Fitting a helical minibinder to lactoylglutathione lyase

A protein surface that mixes charged side chains with exposed nonpolar patches poses an awkward chemical problem. A binder has to cover the greasy parts while supplying partners for any polar groups it takes away from water. This site on a bacterial lactoylglutathione lyase presented such a mixture, spread over helices, strands and a loop.

The target sequence was: MMTMTAPLEVGLAVRDMTRMRAFYEGALGLSFVSEIYVGSAKAARAALSPDGYTVVRLQSQKGERIKLLQPDRLPAAGDAPGQGFILERAGASYLTFIVDDLKALVGDLIRHGAELLTGSEPVEVRPGVWLAFLSDPEGHIVEIVQYDDVSVYRADLA

The starting design, a minibinder of 90 residues, was: DDEDEELLEELKEEYKELQKELSVFLKEIIALMRILSKLKYDKDSEEYKKVERKLKEVKKQEEKVQKEYRKVMKKIAKLEDEEEEEEKRK

Here is the predicted structure of the unmutated complex.
């Protein structure tokens, strides 16, 4: 039986570290933890990049960490937000932030370069559960969720 | 050896100083982007244009420091990789 010794982390490939840090730290409120460079030999053995990469670790208010990874060989630009649906291909994934004020946060995200993928109004998918999906400035999908009472969903956090 | 350990320590101190400088630039970039966002309906105004120009200037300054920071990070990574290879030979 495997035991996790730290919370799950998520890695995002990025092209413009400064812009993406401004988005995740400035709009989403993540805190900077560290910035490290990994050389090409280790990056290639890890299947991350043929060249080295820079990784910035950011931490949420609840302790989850996001890794922004900028390879020296920049990734291709992400898919533009548009007419397609998020769940059209296997392998699609997104980040969900569960927050106390969805509309305020969505407004801040758009002001920092996100594009709204959901229509102009949040979607109530179940009574008291609201969501919106956005594309961050480089095409990563972000979901913002608001529960009228999150303790009904996450009683384990009370 | 001792010379490599001293160089690594010196590089790590330089890394920390550059990181502090970049943190200041990042905070300024975030503040300027927020001002531009609040002015988005008045993009022809002199205030919008002045803030946009300042943001471009700050980004250019930050890029210069970023280049030095990356050089230092790469030197640190190289020395640490060399230490690992030497330990494996023992």
């Amino acid at each position: 039986m495997m035991t996790m010794t730290a919370p799950l982390e998520v890695g995002l490939a990025v092209r413009d570290m400064t812009r993406m840090r401004a988005f995740y730290e400035g709009a989403l409120g993540l805190s900077f933890v560290s910035e490290i460079y990994v050389g090409s030999a280790k990056a290639a053995r890890a299947a991350l990049s043929p060249d080295g990469y820079t990784v910035v670790r950011l931490q949420s208010q609840k302790g989850e960490r996001i890794k922004l990874l900028q390879p020296d060989r920049l990734p291709a630009a992400g898919d533009a937000p548009g007419q397609g649906f998020i769940l059209e291909r296997a392998g699609a994934s997104y980040l969900t932030f569960i927050v106390d004020d969805l509309k305020a946060l969505v407004g801040d995200l758009i002001r920092h370069g996100a594009e709204l993928l959901t229509g102009s109004e949040p979607v109530e998918v179940r009574p008291g559960v609201w969501l919106a999906f956005l594309s961050d400035p480089e095409g990563h999908i972000v979901e913002i969720v608001q529960y009228d009472d999150v303790s009904v969903y996450r009683a384990d956090l009370a | 050896d001792d010379e490599d350990e001293e160089l690594l320590e010196e590089l790590k101190e330089e890394y920390k100083e550059l990181q502090k400088e970049l943190s200041v630039f990042l905070k300024e970039i975030i503040a300027l982007m927020r001002i531009l966002s609040k002015l988005k309906y008045d993009k022809d105004s002199e205030e919008y244009k002045k803030v946009e120009r300042k943001l471009k200037e700050v980004k250019k300054q930050e890029e210069k420091v970023q280049k030095e920071y990356r050089k230092v990070m790469k030197k640190i990574a190289k020395l640490e990789d060399e230490e690992e290879e030497e330990e494996k030979r023992k």

All structures and effects described here were computed, and none was confirmed by experiment. Each round made substitutions in the baseline, meaning the best design so far, and was compared with it.

Round 1 tried M73Y in the binder's second helix, and predicted binding was much weaker. Met73 had packed against Tyr37 on a target strand, whereas the tyrosine variant could not be placed on the target with confidence. A rigid ring may have fitted poorly where a flexible chain had lain. Methionine stayed.

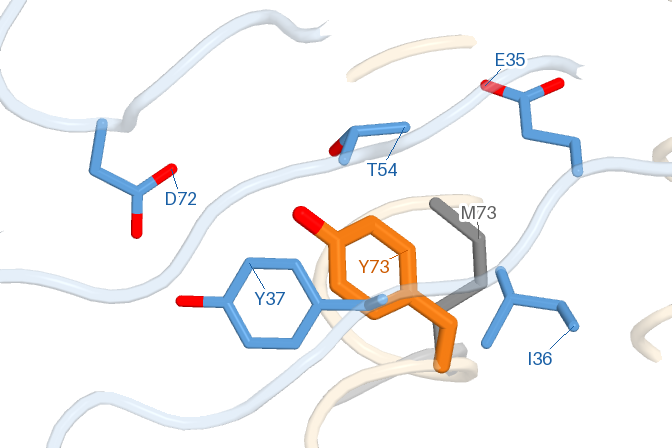
M73Y is overlaid on the earlier pose near target Glu35, Ile36 and Tyr37, with the old side chain gray, the new one orange and target residues blue. Each close-up shows one of several predicted models, with close polar atoms joined by dashes; the discussion ignores those that don't recur across predictions.

Round 2 made K74R next door, which was predicted to be tolerated, with no real change. The binder's Lys74 had lain against target Tyr37 and formed a salt bridge with Asp72 in a target loop. Arginine, also long and positively charged, did both jobs, and the baseline kept its lysine.

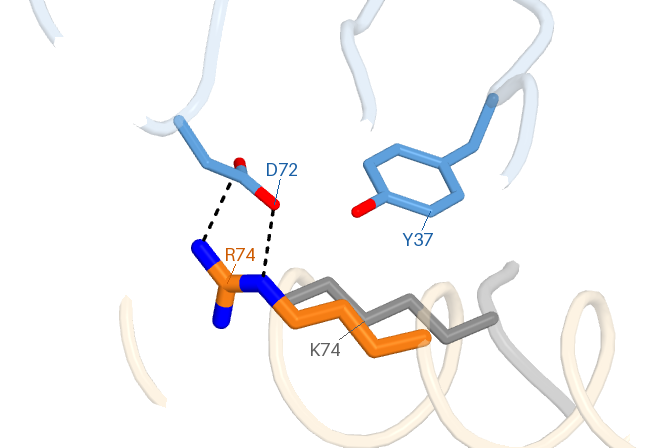
K74R is shown with target Tyr37 and Asp72.

In round 3, K74A was computed to be unfavorable, and it was dropped. No reliable binding arrangement emerged. Alanine lacks both the charge that paired with target Asp72 and the long chain that rested on Tyr37, so either or both may have mattered.

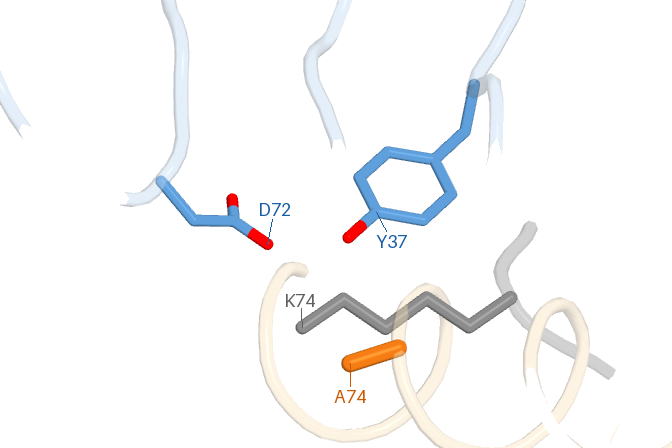
K74A is shown beside target Tyr37 and Asp72.

Round 4 combined Q66M and E84S in the second helix, for a large predicted loss. The binder's Gln66 had only grazed target Thr18, while Glu84 had formed a salt bridge with target Lys42. The variant's placement was uncertain. Removing a charge pair could have hurt, as could replacing a polar amide, but the effects could not be separated. Both substitutions were discarded.

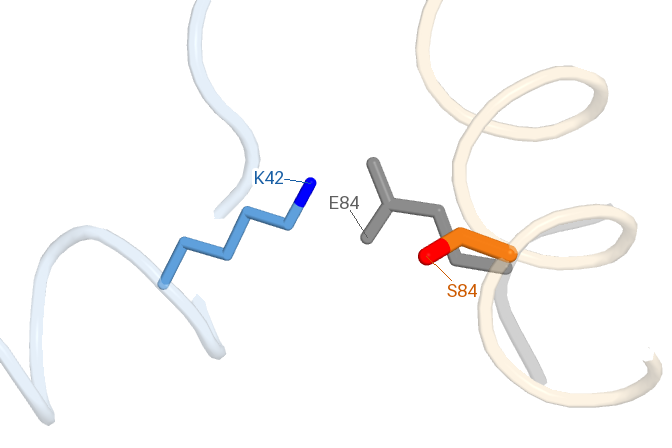
E84S is overlaid on the earlier pose beside target Lys42.

With E62D in round 5, predicted binding was stronger. The binder's Glu62 had packed against and hydrogen-bonded to Thr18 on a target helix. Aspartate, one carbon shorter, kept the hydrogen bond without the packing, and binder Gln66 gained its own hydrogen bond to Thr18. The shorter acid perhaps let both polar groups settle around the threonine. Asp62 entered the baseline.

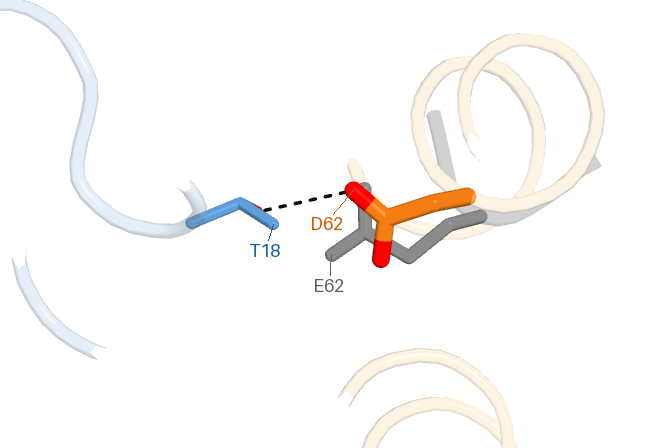
E62D is shown with target Thr18.

Round 6 tried M73Y on this new baseline, and the predicted effect was strongly negative. Methionine's packing against target Tyr37 again gave way to a complex with no dependable orientation, so Met73 remained.

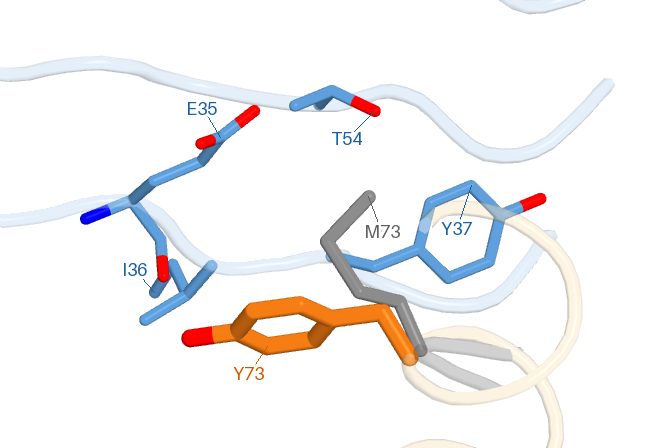
M73Y is overlaid on the earlier pose near target Glu35, Ile36, Tyr37 and Thr54.

Round 7 introduced K59F, a predicted gain. Lys59, in the binder's second helix, had made no consistent contact with the target. Phenylalanine packed against target Thr18 and Arg19. Threonine's methyl group and arginine's carbon chain offer nonpolar surface that a ring can cover, and removing a positive charge near Arg19 may also have helped. Phe59 was carried forward.

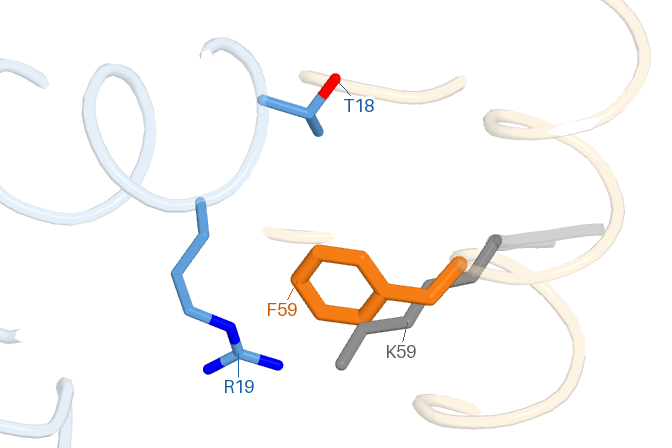
K59F is shown with target Thr18 and Arg19.

Round 8 made R34K in the binder's first helix, and predicted binding was essentially unchanged. Arg34 had hydrogen-bonded to the backbone of target Gly26 in the starting design, but in this baseline it merely brushed target His112. Lysine made similarly faint contact with Gly26. With apparently little at stake, arginine stayed.

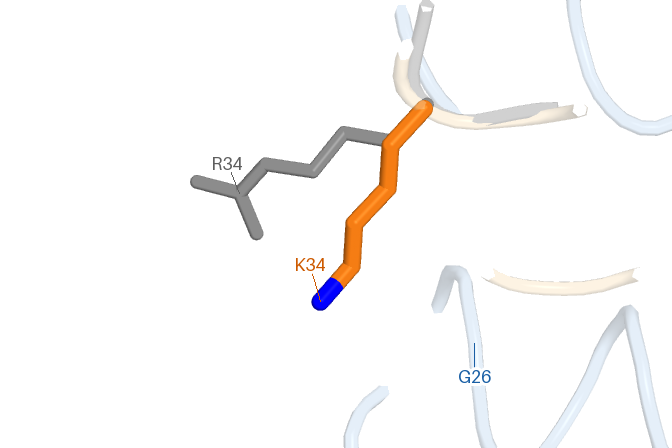
R34K is shown near target Gly26.

Y69K, in round 9, was predicted to be advantageous. The binder's Tyr69 had packed against and hydrogen-bonded to Glu35 on a target strand. Lysine formed a salt bridge there instead, while binder Tyr15 gained a hydrogen bond to Glu35 and Met73 gained packing against it. The complementary charge probably suited the glutamate, and losing the ring may have made room for the neighbors. Lys69 joined the baseline.

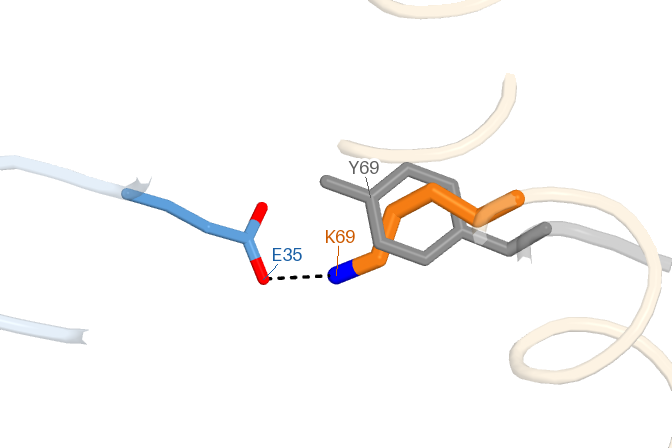
Y69K is shown with target Glu35.

Round 10 tested S37N in the first helix, which was computed to be neutral. The binder's Ser37 had rested against Arg111 on a target helix, and asparagine did the same. The somewhat larger polar group added no new interaction, and serine was retained.

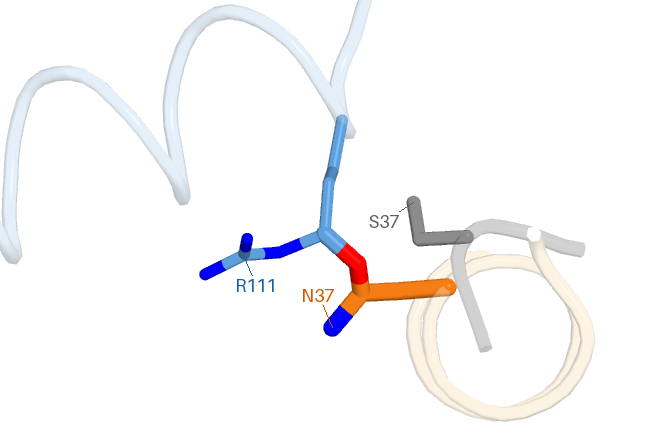
S37N is shown beside target Arg111.

In round 11, R34Y brought neither a predicted gain nor a loss. In this baseline, binder Arg34 again hydrogen-bonded to the backbone of target Gly26. Tyrosine gave up that bond and packed against target His112, possibly an even trade. Arginine stayed, although with three side chains faring alike the position looked permissive.

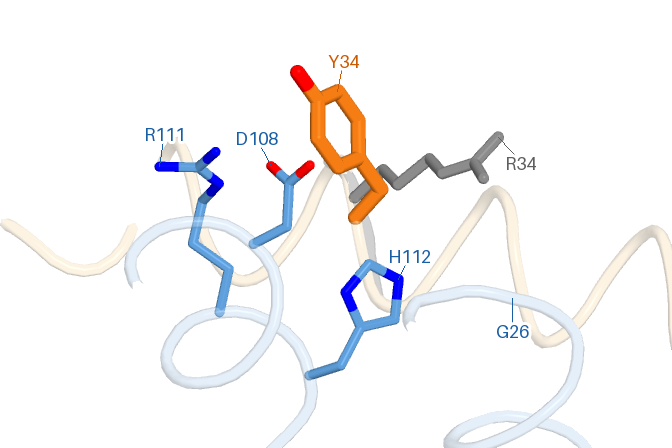
R34Y is shown among target Gly26, Asp108, Arg111 and His112.

Round 12 made I76A in the second helix, and the predicted effect was negligible. Neither the binder's isoleucine nor the smaller alanine touched the target consistently, which probably explained the indifference. Ile76 was kept.

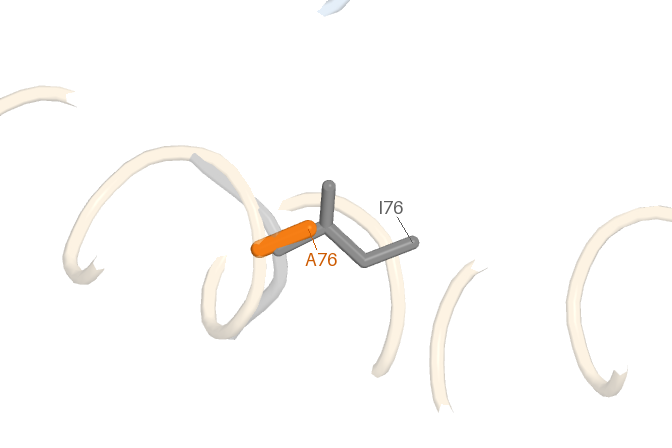
I76A is shown with no target residue near enough to draw.

Round 13 paired Y48F with R70L, both in the second helix, and the combination was computed to be favorable. Binder position 48 had no lasting target contact with either ring. Binder Arg70 had hydrogen-bonded to target Gln70 at the start, but by now only skimmed that residue and Asp72. Leucine packed against target Tyr37, putting a nonpolar side chain on an aromatic surface. That was a plausible source of the gain, though neither substitution was tested alone. Both were carried forward.

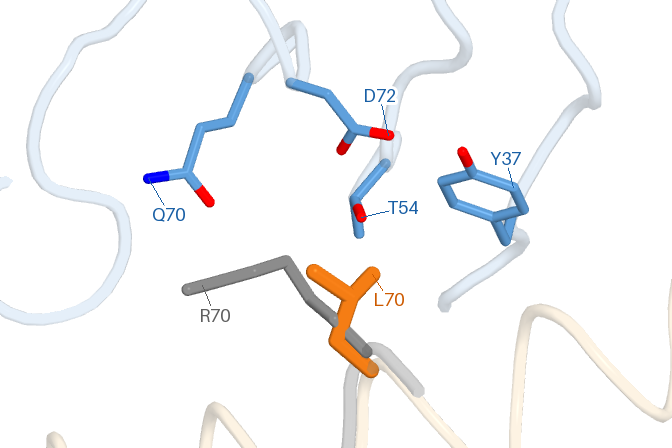
R70L is shown with target Tyr37, Thr54, Gln70 and Asp72.

Round 14 returned to M73Y, which was predicted to be severely damaging. By then binder Met73 packed along target Glu35, Ile36 and Tyr37. This time tyrosine could be placed, packing on Tyr37 and hydrogen-bonding to its backbone, but the contacts with Glu35 and Ile36 were gone. As in the earlier attempts, the ring seemed a poor replacement for a chain that could follow the strand, and Met73 stayed.

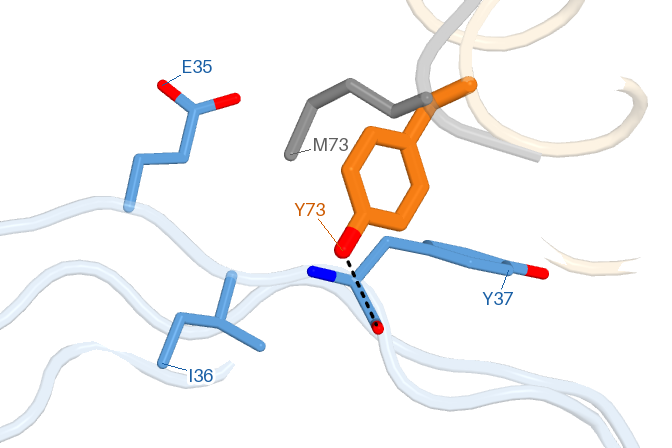
M73Y is shown with target Glu35, Ile36 and Tyr37.

In round 15, L70F left predicted binding weaker. Like the binder's leucine, phenylalanine packed on target Tyr37, but it also lay against target Asp72, which lost its salt bridge with binder Lys74. Elsewhere, binder Lys40 gained packing on target Arg111. The larger ring may have crowded out a charge pair worth more than the added contacts, and leucine was retained.

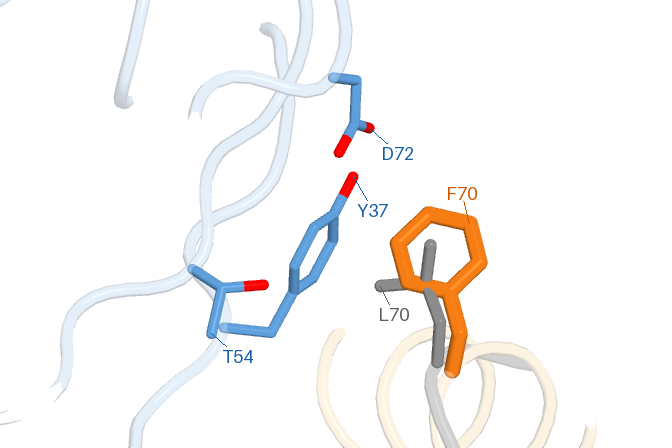
L70F is shown with target Tyr37, Thr54 and Asp72.

The best design overall came from round 13 and carried Y48F, K59F, E62D, Y69K and R70L. Its predicted binding was much stronger than that of the starting design, and its interface was modelled with confidence.

Its sequence was: DDEDEELLEELKEEYKELQKELSVFLKEIIALMRILSKLKYDKDSEEFKKVERKLKEVFKQDEKVQKEKLKVMKKIAKLEDEEEEEEKRK

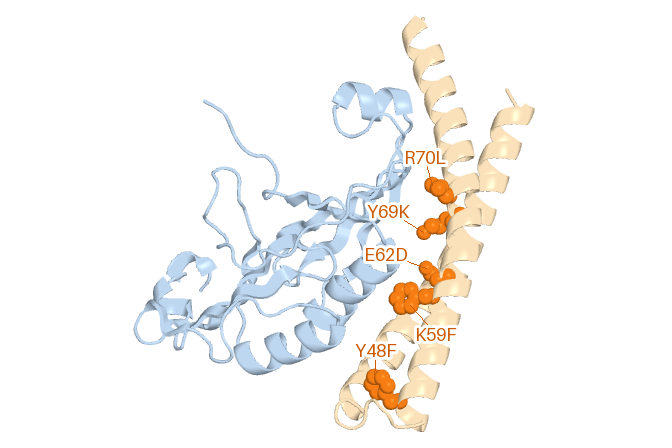
The whole final complex shows the target in pale blue and the binder in pale orange, with side chains that differ from the start as orange spheres.

The predictions favored nonpolar packing flanked by matched charges along the target strand from Glu35 to Tyr37. On the binder, that meant flexible Met73 along the strand, Lys69 paired with Glu35, and a long positive side chain at 74, lysine or arginine, reaching target Asp72. Leucine at 70 also covered Tyr37, although it arrived with a second substitution. Around target Thr18 and Arg19, the predictions favored an aromatic ring at binder position 59 and a short acid at 62, with Gln66 as a further hydrogen-bond partner.

Other contacts persisted without being tested individually. Binder Asp81 and Glu84 paired with target Lys42, Tyr15 hydrogen-bonded to target Glu35, and Leu26 and Ile30 packed on the target helix around Ala22. Binder positions 34, 37 and 76 were indifferent to the substitutions tried. The predictions argued against tyrosine at 73, phenylalanine at 70, alanine at 74, and Q66M combined with E84S. An aromatic ring was favored where it covered unused target surface, and disfavored where it cost existing contacts.